Engineer: The target is an ATPase from Cyanophyceae.

Target sequence: MDVNEVLQFVDRLVFEQTGKHLDDVQKAIVEGTWQRQTYDNIAHECHVNKNYASDVGAELWQLLSQALGEDIKKTNFRSTLERVYIESSCLSRLSKLF

Starting binder sequence: SMPGLIKAFLYVLRNPRKFTPGQYYDLAFGLASQIEAMTKAKLAKSTSKEAIEIMEEAIRVLEASKKRIVAKAKKLKREYAAAGLPLN

This is the structural model for those sequences.
Amino acid sequence: MDVNEVLQFVDRLVFEQTGKHLDDVQKAIVEGTWQRQTYDNIAHECHVNKNYASDVGAELWQLLSQALGEDIKKTNFRSTLERVYIESSCLSRLSKLF
Amino acid sequence: SMPGLIKAFLYVLRNPRKFTPGQYYDLAFGLASQIEAMTKAKLAKSTSKEAIEIMEEAIRVLEASKKRIVAKAKKLKREYAAAGLPLN
């Protein structure tokens, strides 16, 4: 699962829940978090205040937690999505046996 | 059926807030039945090595998923009971 696939997946979940696509700051948070970057680095790269990036991130994790029915935070975002991807891939392979 | 169960499981993963505690328990029961069926099927002489490998991976993944689904069903049951909502 590469970062572009992660962005598409997160964007779909957010759109289904809010009717809005990810904005540039939200995209930067998804990308940076996937790459294990800090909010300092993310905020610097997208030219925003660190506290603003952290607030946007907190709201994003709450939206994803609601969409996936799990407690999602910056610290577990990558591992959670990797597990969902593995589950989906495994089930897809299994479905082809029928 | 296995294709129907797989479709339902993927739908629940992508739409967890649309289901009741009873529906989560029903899914967990279906997963348990399919895990048992695969455990038996992988031992059949006619089952290919490739099919056995796919079923063994699926068994591991679905066992873990079933545990999470049961835990979620228990959590939702407590929340529904507190809110006076029907479990089904």
């Amino acid at each position: 699962m590469d970062v572009n696939e992660v962005l598409q997946f997160v964007d779909r979940l957010v759109f289904e829940q809010t009717g809005k696509h990810l904005d540039d700051v939200q995209k930067a948070i998804v990308e940076g978090t996937w790459q294990r970057q800090t909010y300092d680095n993310i905020a610097h790269e997208c030219h925003v205040n660190k506290n603003y990036a952290s607030d946007v991130g907190a709201e994003l994790w709450q939206l994803l937690s609601q969409a996936l029915g799990e407690d999602i935070k910056k610290t577990n975002f990558r591992s959670t999505l990797e597990r969902v991807y593995i589950e989906s891939s495994c089930l897809s392979r299994l479905s082809k046996l029928f | 059926s296995m294709p129907g169960l797989i479709k339902a499981f993927l739908y629940v993963l992508r739409n967890p807030r649309k289901f009741t505690p009873g529906q989560y328990y029903d899914l967990a029961f279906g997963l348990a039945s399919q895990i048992e069926a695969m455990t038996k099927a992988k031992l059949a002489k006619s089952t290919s090595k490739e099919a056995i490998e796919i079923m063994e991976e699926a068994i591991r993944v679905l066992e873990a998923s079933k545990k999470r689904i049961v835990a979620k069903a228990k959590k939702l049951k407590r929340e529904y009971a507190a809110a006076g909502l029907p479990l089904n």

Analyst: All structures and binding effects here are computed from modelled interfaces, and none is measured.

Engineer: The first step is S65Q, in the binder's third helix. The starting design has no reliable placement on the target, so Ser65 has no known partner. What happens?

Analyst: Predicted binding is weaker. The glutamine variant cannot be placed reliably either, so there are no contacts to explain why. We keep the starting design.

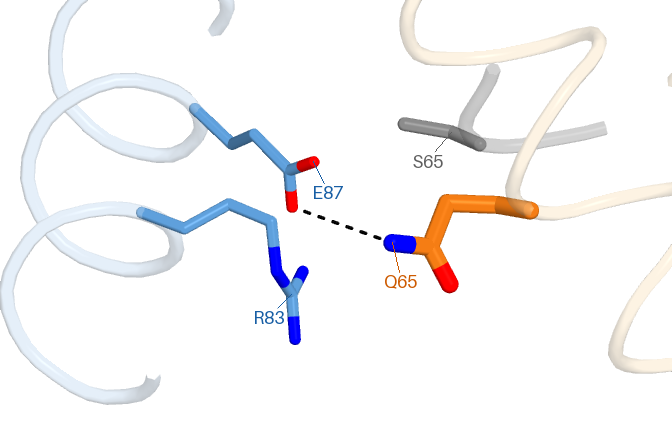
S65Q near the target's Arg83 and Glu87, with the old side chain in gray, the new one in orange and target residues in blue. In every panel, a dashed line is a polar contact in that particular model; only those that persist from model to model count as bonds in the text.

Engineer: Next is P16S, in the loop after the binder's first helix. Pro16's contacts are equally uncertain.

Analyst: This comes out ahead in the prediction and becomes the working design. The binder now settles into a definite position, although Ser16 makes no consistent contact with the target. Serine allows more backbone freedom than proline, so the effect may be indirect.

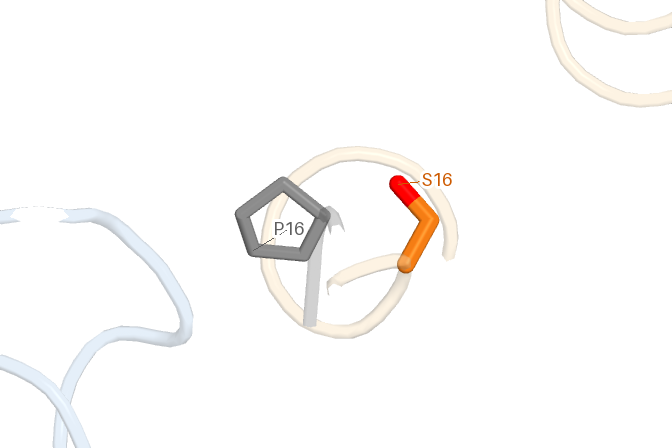
P16S with the two binders superimposed and no target residue near enough to show.

Engineer: What about K7V/R14H, in the first helix? Lys7 rests against the target's Leu91, while Arg14 lies on its Val84 and forms a salt bridge with its Glu87.

Analyst: The pair is predicted to weaken binding, and the placement becomes uncertain again. Both swaps shorten a long, positive side chain, and histidine is a poor salt-bridge partner because it is mostly uncharged. Either could be responsible, and neither is kept.

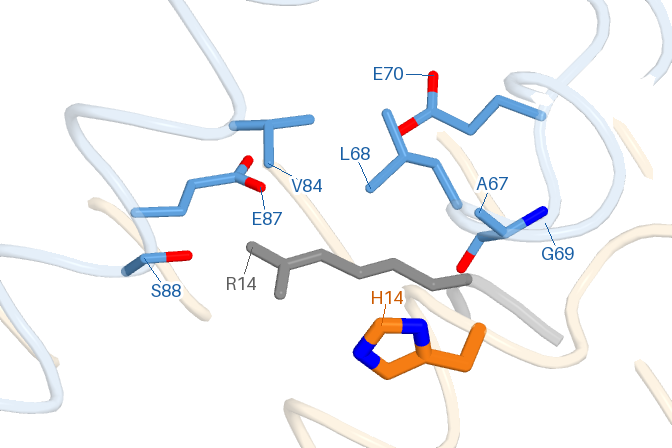
R14H beside target residues including Leu68, Val84, Glu87 and Ser88.

Engineer: S65Q comes up again, now with Ser16 present. Here Ser65 just grazes the target's Glu87.

Analyst: It falls behind in the prediction again, with no dependable binding arrangement. Glutamine is polar like serine but longer, so it may fit poorly at this spot. Ser65 stays.

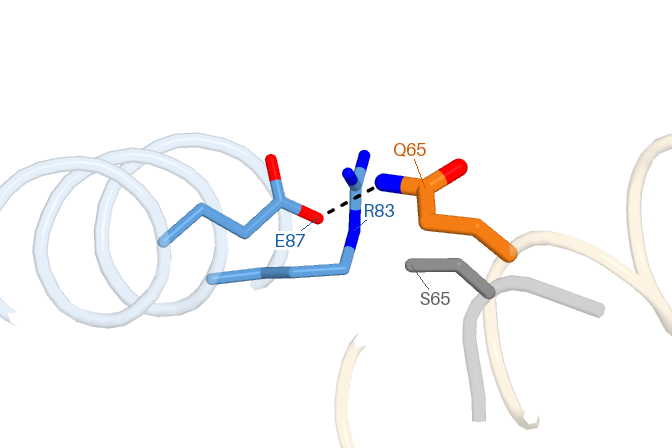
S65Q in the Ser16 design, with the target's Arg83 and Glu87.

Engineer: Earlier in the third helix, the binder's Glu57 forms a salt bridge with the target's Arg93. How does E57N fare?

Analyst: Predicted binding weakens, and the model no longer settles on a position for the binder. Asparagine is shorter and neutral, so losing the charge pair is a likely cause.

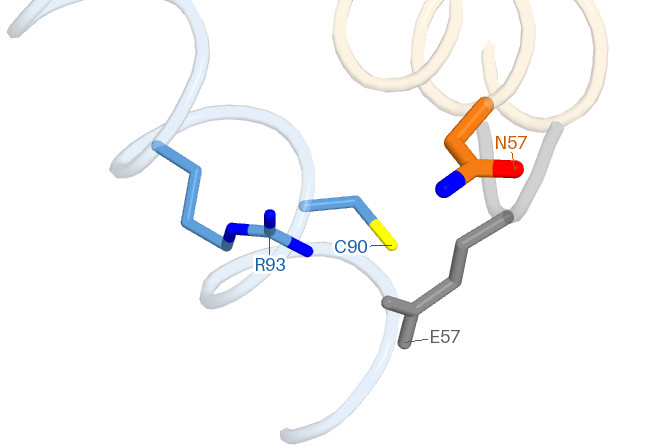
E57N next to the target's Cys90 and Arg93.

Engineer: And E57M, replacing that same partner of Arg93?

Analyst: It also comes out behind in the prediction, with an uncertain placement. Methionine has the reach that asparagine lacks, but no charge. Together, the two results suggest that the negative charge is what matters opposite Arg93, and Glu57 is retained.

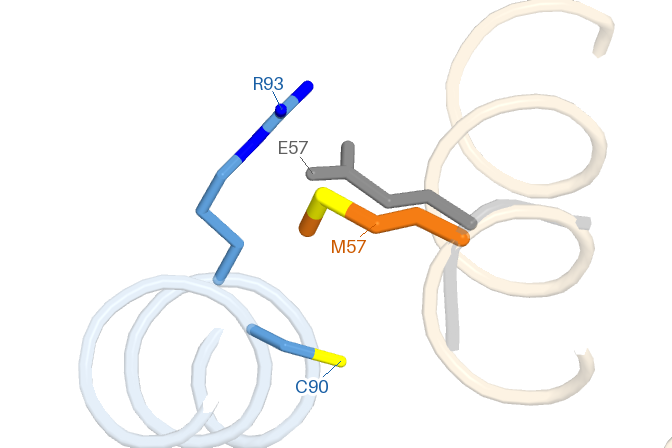
E57M alongside the target's Cys90 and Arg93.

Engineer: Back in the binder's loop, Arg17 brushes the target's Ser65, Gly69 and Glu70. What does R17K do?

Analyst: Predicted binding is essentially unchanged. Lysine still skims Gly69 and Glu70, and such a peripheral contact probably makes little distinction between two long, positive side chains. The working design keeps arginine.

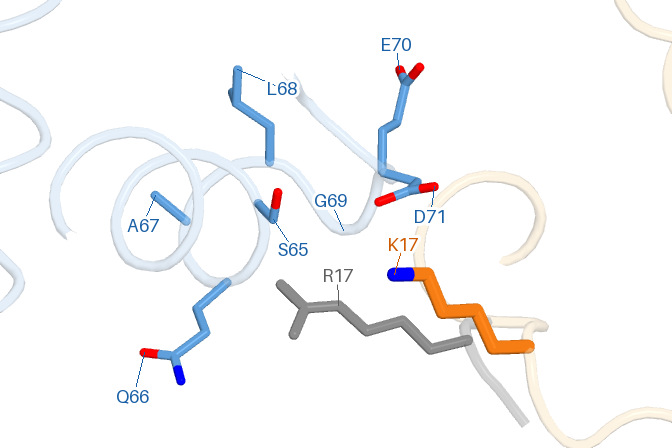
R17K beside the target's stretch from Ser65 to Asp71.

Engineer: Now S65L/R68E. The binder's Ser65 lightly touches the target's Glu87. Its Arg68 forms a salt bridge with Glu87 and leans on the target's Arg83, despite their shared positive charge.

Analyst: Predicted binding is much weaker, and no trustworthy arrangement emerges. Glutamate might suit Arg83, but it could repel Glu87, while leucine adds nonpolar bulk beside that same acid. The two effects cannot be separated, and both swaps are dropped.

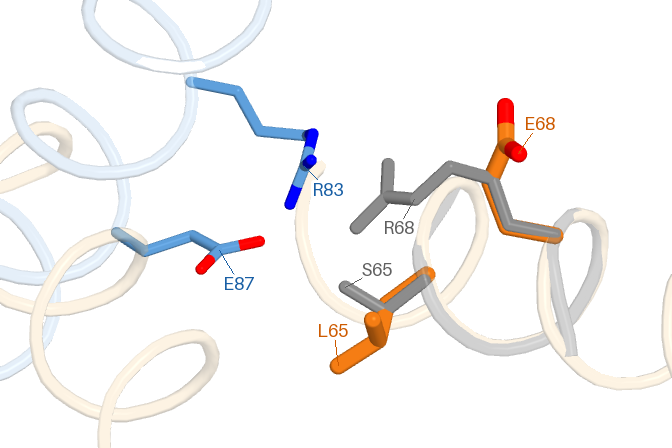
S65L/R68E laid onto the working design's position, with the target's Arg83 and Glu87.

Engineer: Then R17L/R68G, which replaces the binder arginine skirting the target's Gly69 and Glu70, and the one contacting its Arg83 and Glu87.

Analyst: This lands far behind in the prediction, again without a reliable placement. Two positive charges disappear near acidic target residues, and glycine may also loosen the third helix. I can't assign the loss to one swap, and both arginines stay.

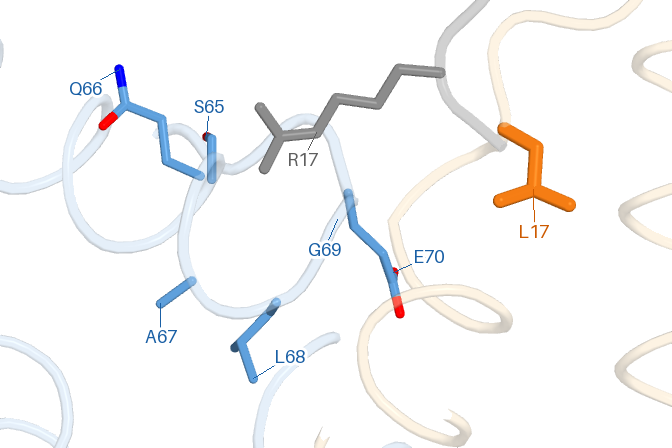
R17L with the target's Ser65 through Glu70, the variant overlaid on the working design's position.

Engineer: E36M is in the binder's second helix, where Glu36 has no consistent contact with the target. Does it matter?

Analyst: Predicted binding is much stronger, and this becomes the working design. Met36 has no steady partner either, but the binder shifts. Its Met2 now meets the target's Leu94, Ile6 meets Ser95, and Phe9 meets Leu91. Meanwhile Pro3 loses its packing against Ser95 and Phe98, and Lys7 leaves Leu91.

The new fit brings hydrophobic side chains onto the target's leucines, which plausibly helps. The contacts don't reveal how Met36 causes the shift.

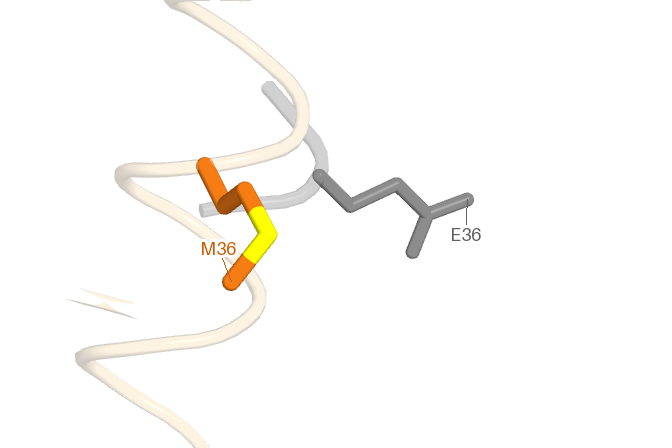
E36M with the two binders superimposed, too far from the target for any of its residues to appear.

Engineer: In this arrangement, the binder's Arg14 lies against the target's Leu68 and hydrogen-bonds to its Ser88. What about R14V?

Analyst: The swap is predicted to weaken binding. Valine only grazes the target's Gln66, Ala67 and Leu68, and the binder's Ser65 also loses a hydrogen bond to Glu87. A short, branched side chain probably lacks the reach needed here, so Arg14 remains.

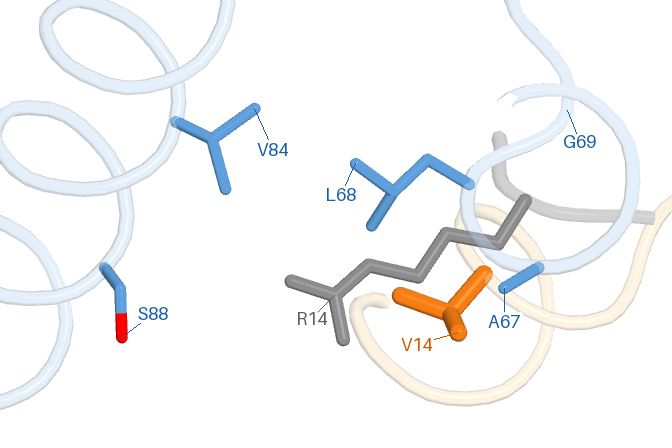
R14V among the target's Ala67, Leu68, Gly69, Val84 and Ser88.

Engineer: Next, R68N on its own. The binder's Arg68 still sits against the target's Arg83 and pairs with its Glu87.

Analyst: The two designs come out about level in the prediction. Asparagine keeps the contact with Arg83, and the binder's Val61 gains one with the target's Ile86. Losing the salt bridge may be offset by that packing and by relief from the neighboring positive charge. The swap isn't adopted, but it suggests that arginine is not essential here.

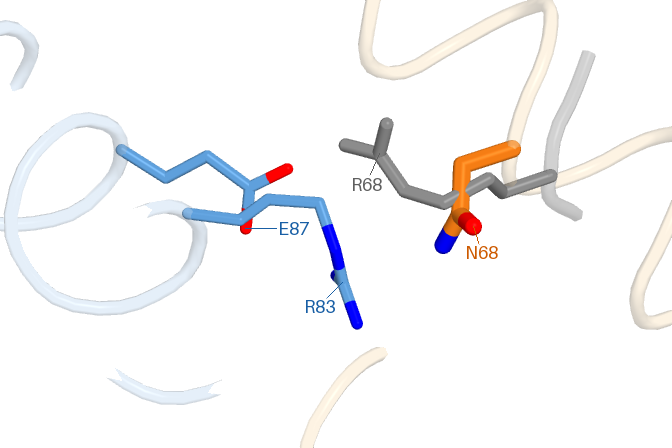
R68N facing the target's Arg83 and Glu87.

Engineer: L10E/S16P changes the binder's first helix and restores its loop proline. Leu10 makes only glancing contact with the target's Leu91, and Ser16 has no regular partner.

Analyst: The pair is predicted to strengthen binding, and both swaps enter the working design. Pro16 now nestles against the target's Gly69, while Glu10 lightly touches Ser88 and Leu91. The gain comes despite lost hydrogen bonds from the binder's Arg14 to Ser88 and from its Ser65 to Glu87.

Proline may suit the loop now that the binder has shifted, even though serine was favored earlier. Still, neither swap can be credited separately.

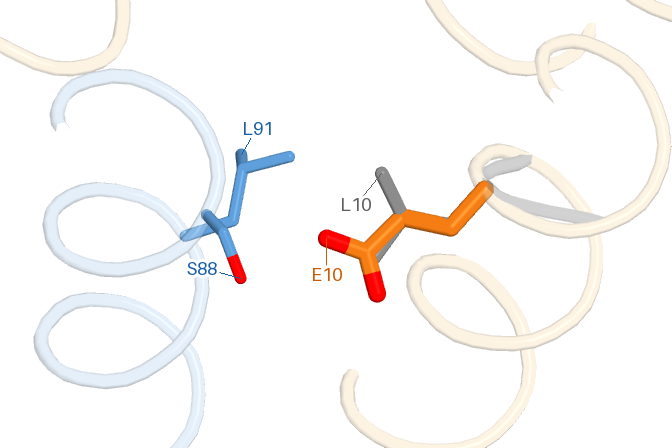
L10E near the target's Ser88 and Leu91.

Engineer: The binder's Leu13, also in the first helix, skims the target's Leu68 and Gly69. How does L13F compare?

Analyst: It comes out behind in the prediction. Phenylalanine makes only faint contact with those residues and Glu70. Elsewhere, the binder's Ile6 gains contact with Leu94 and Arg14 recovers its bond to Ser88, so the contacts don't account for the decline. Leu13 stays.

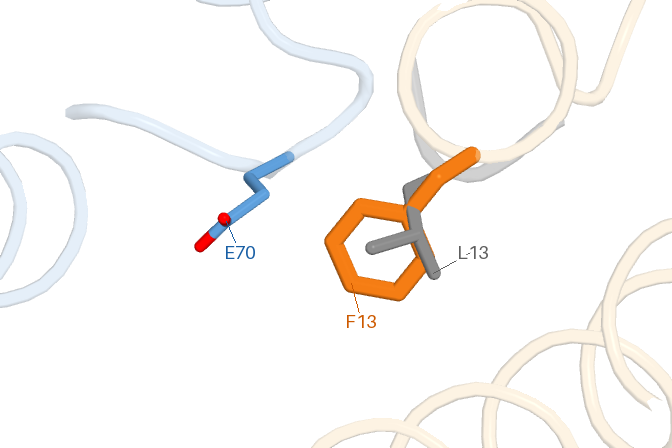
L13F beside the target's Glu70.

Engineer: And P3Y, at the start of that helix? Pro3 now just reaches the target's Ser95.

Analyst: There is no real change in predicted binding. Tyrosine touches Ser95 just as lightly, so the larger ring apparently finds little extra surface to use. We carry on with proline.

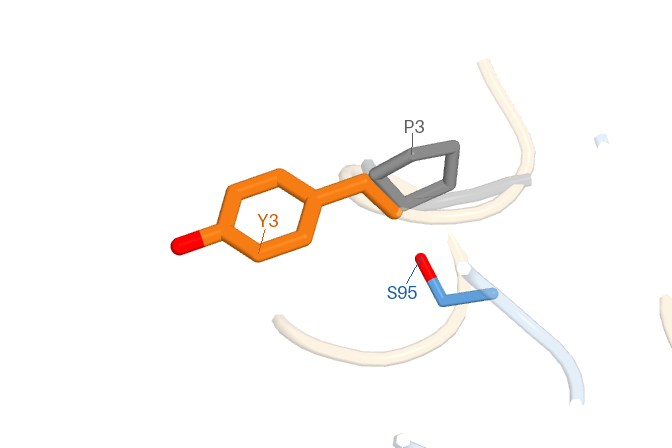
P3Y next to the target's Ser95.

Engineer: Now T39D/R68S. Thr39, in the binder's second helix, presses on the target's Leu94. The binder's Arg68 remains against Arg83, but its salt bridge is now with the target's Glu70.

Analyst: Predicted binding is far weaker, and the pair is discarded. The binder shifts, leaving Asp39 scarcely touching Leu94 and Phe98, and Ser68 scarcely touching Arg83. Its Lys42 also comes away from the target's Leu97.

A charged aspartate is probably a poor match for that hydrophobic patch. Serine gives up a salt bridge too, and the earlier tolerance of asparagine involved a different partner, so either swap could contribute.

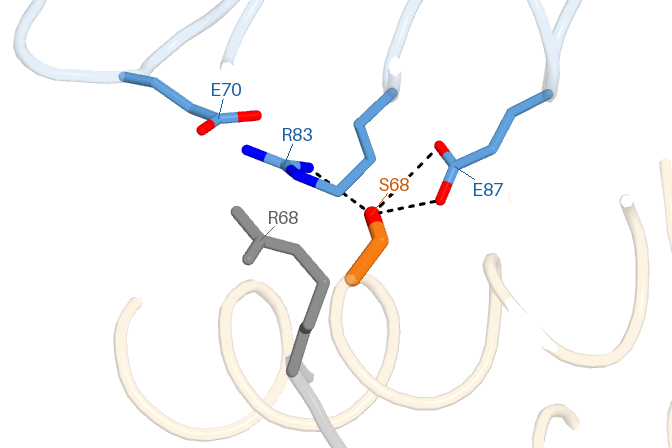
R68S with the target's Glu70, Arg83 and Glu87.

Engineer: What about R14I? The binder's Arg14 currently rests on the target's Leu68, and its backbone hydrogen-bonds to the backbone of Gly69.

Analyst: Isoleucine comes out far behind in the prediction. It merely brushes the target from Gln66 through Gly69, and the backbone bond is gone. Like valine, it branches close to the backbone, and it may be unable to lie along Leu68 as arginine's flexible chain does. Arg14 is kept.

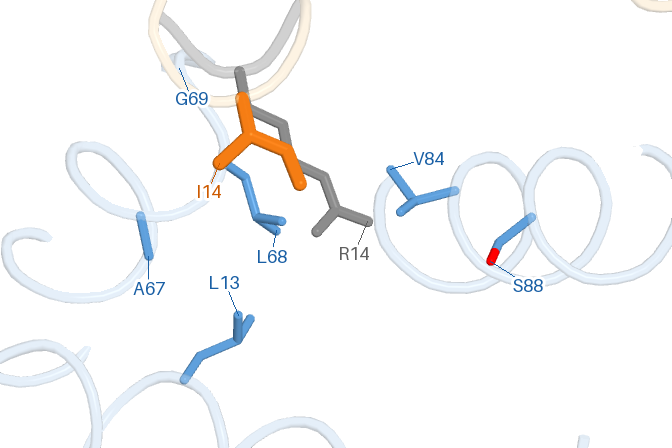
R14I among target residues including Leu68, Gly69, Val84 and Ser88.

Engineer: Then I35R/M55T. Ile35, in the binder's second helix, grazes the target's Leu94, while Met55, in the third, sits against its Leu97.

Analyst: Together they are predicted to weaken binding greatly. Arg35 reaches the target's Leu91, but Thr55 makes only slight contact with Leu94 and Leu97. The binder's Phe9 loses its hold on Leu91, and Arg14 loses its backbone bond to Gly69. Arginine may displace Phe9, and threonine may be too short to cover Leu97, though neither effect is isolated. Both swaps are left out.

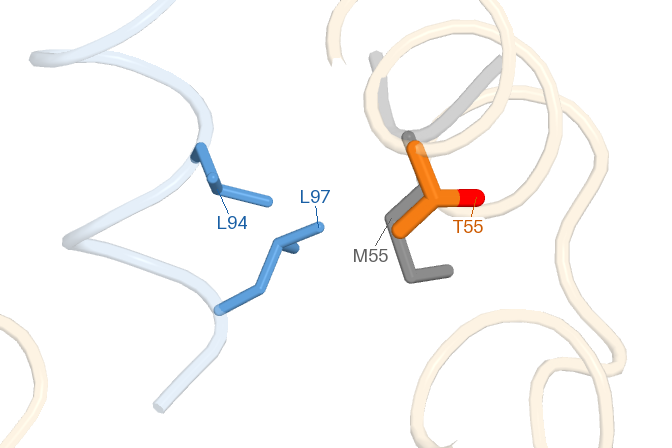
M55T beside the target's Leu94 and Leu97.

Engineer: Which design is best overall?

Analyst: The working design carrying L10E/E36M, with position 16 back at its original proline. Its predicted binding is much stronger than the starting design's, and its interface is modelled with confidence.

Final binder sequence: SMPGLIKAFEYVLRNPRKFTPGQYYDLAFGLASQIMAMTKAKLAKSTSKEAIEIMEEAIRVLEASKKRIVAKAKKLKREYAAAGLPLN

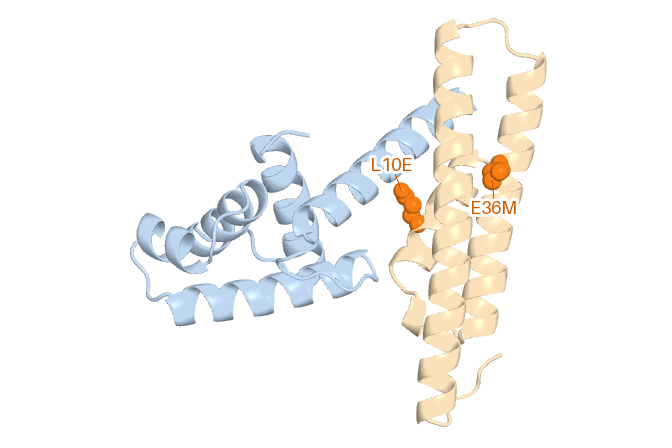
The whole final complex, with the target in pale blue, the binder in pale orange and side chains that differ from the start as orange spheres.

Engineer: So what does this target want from a binder?

Analyst: The predictions favor largely nonpolar cover for the target's Leu91, Leu94, Leu97 and Phe98. The binder's Ile6, Phe9 and Leu62 meet Leu91. Its Met2, Thr39, Ile54 and Ala58 meet Leu94, while Ala51, Ile54 and Met55 cover Leu97, and Met2 and Met38 reach Phe98. Most of these were never varied, so their roles are inferred from the model.

Around that patch, the predictions favor an acid at binder position 57 opposite the target's Arg93, and arginine at 14 along its Leu68. The binder's Arg14, Pro16 and Lys72 all engage the target's Gly69, and Lys42 bonds to the backbone of Leu97. Methionine is favored at binder position 36 despite having no steady contact, and glutamate at 10 is supported only together with Pro16. Binder positions 3, 17 and 68 each tolerate the one swap tried there alone.

The predictions argue against neutralizing the binder's Glu57, putting short, branched residues at 14, or enlarging Leu13 or Ser65. On the weaker evidence of paired swaps, they also discourage adding charge or shortening side chains where the binder meets the target's leucine patch.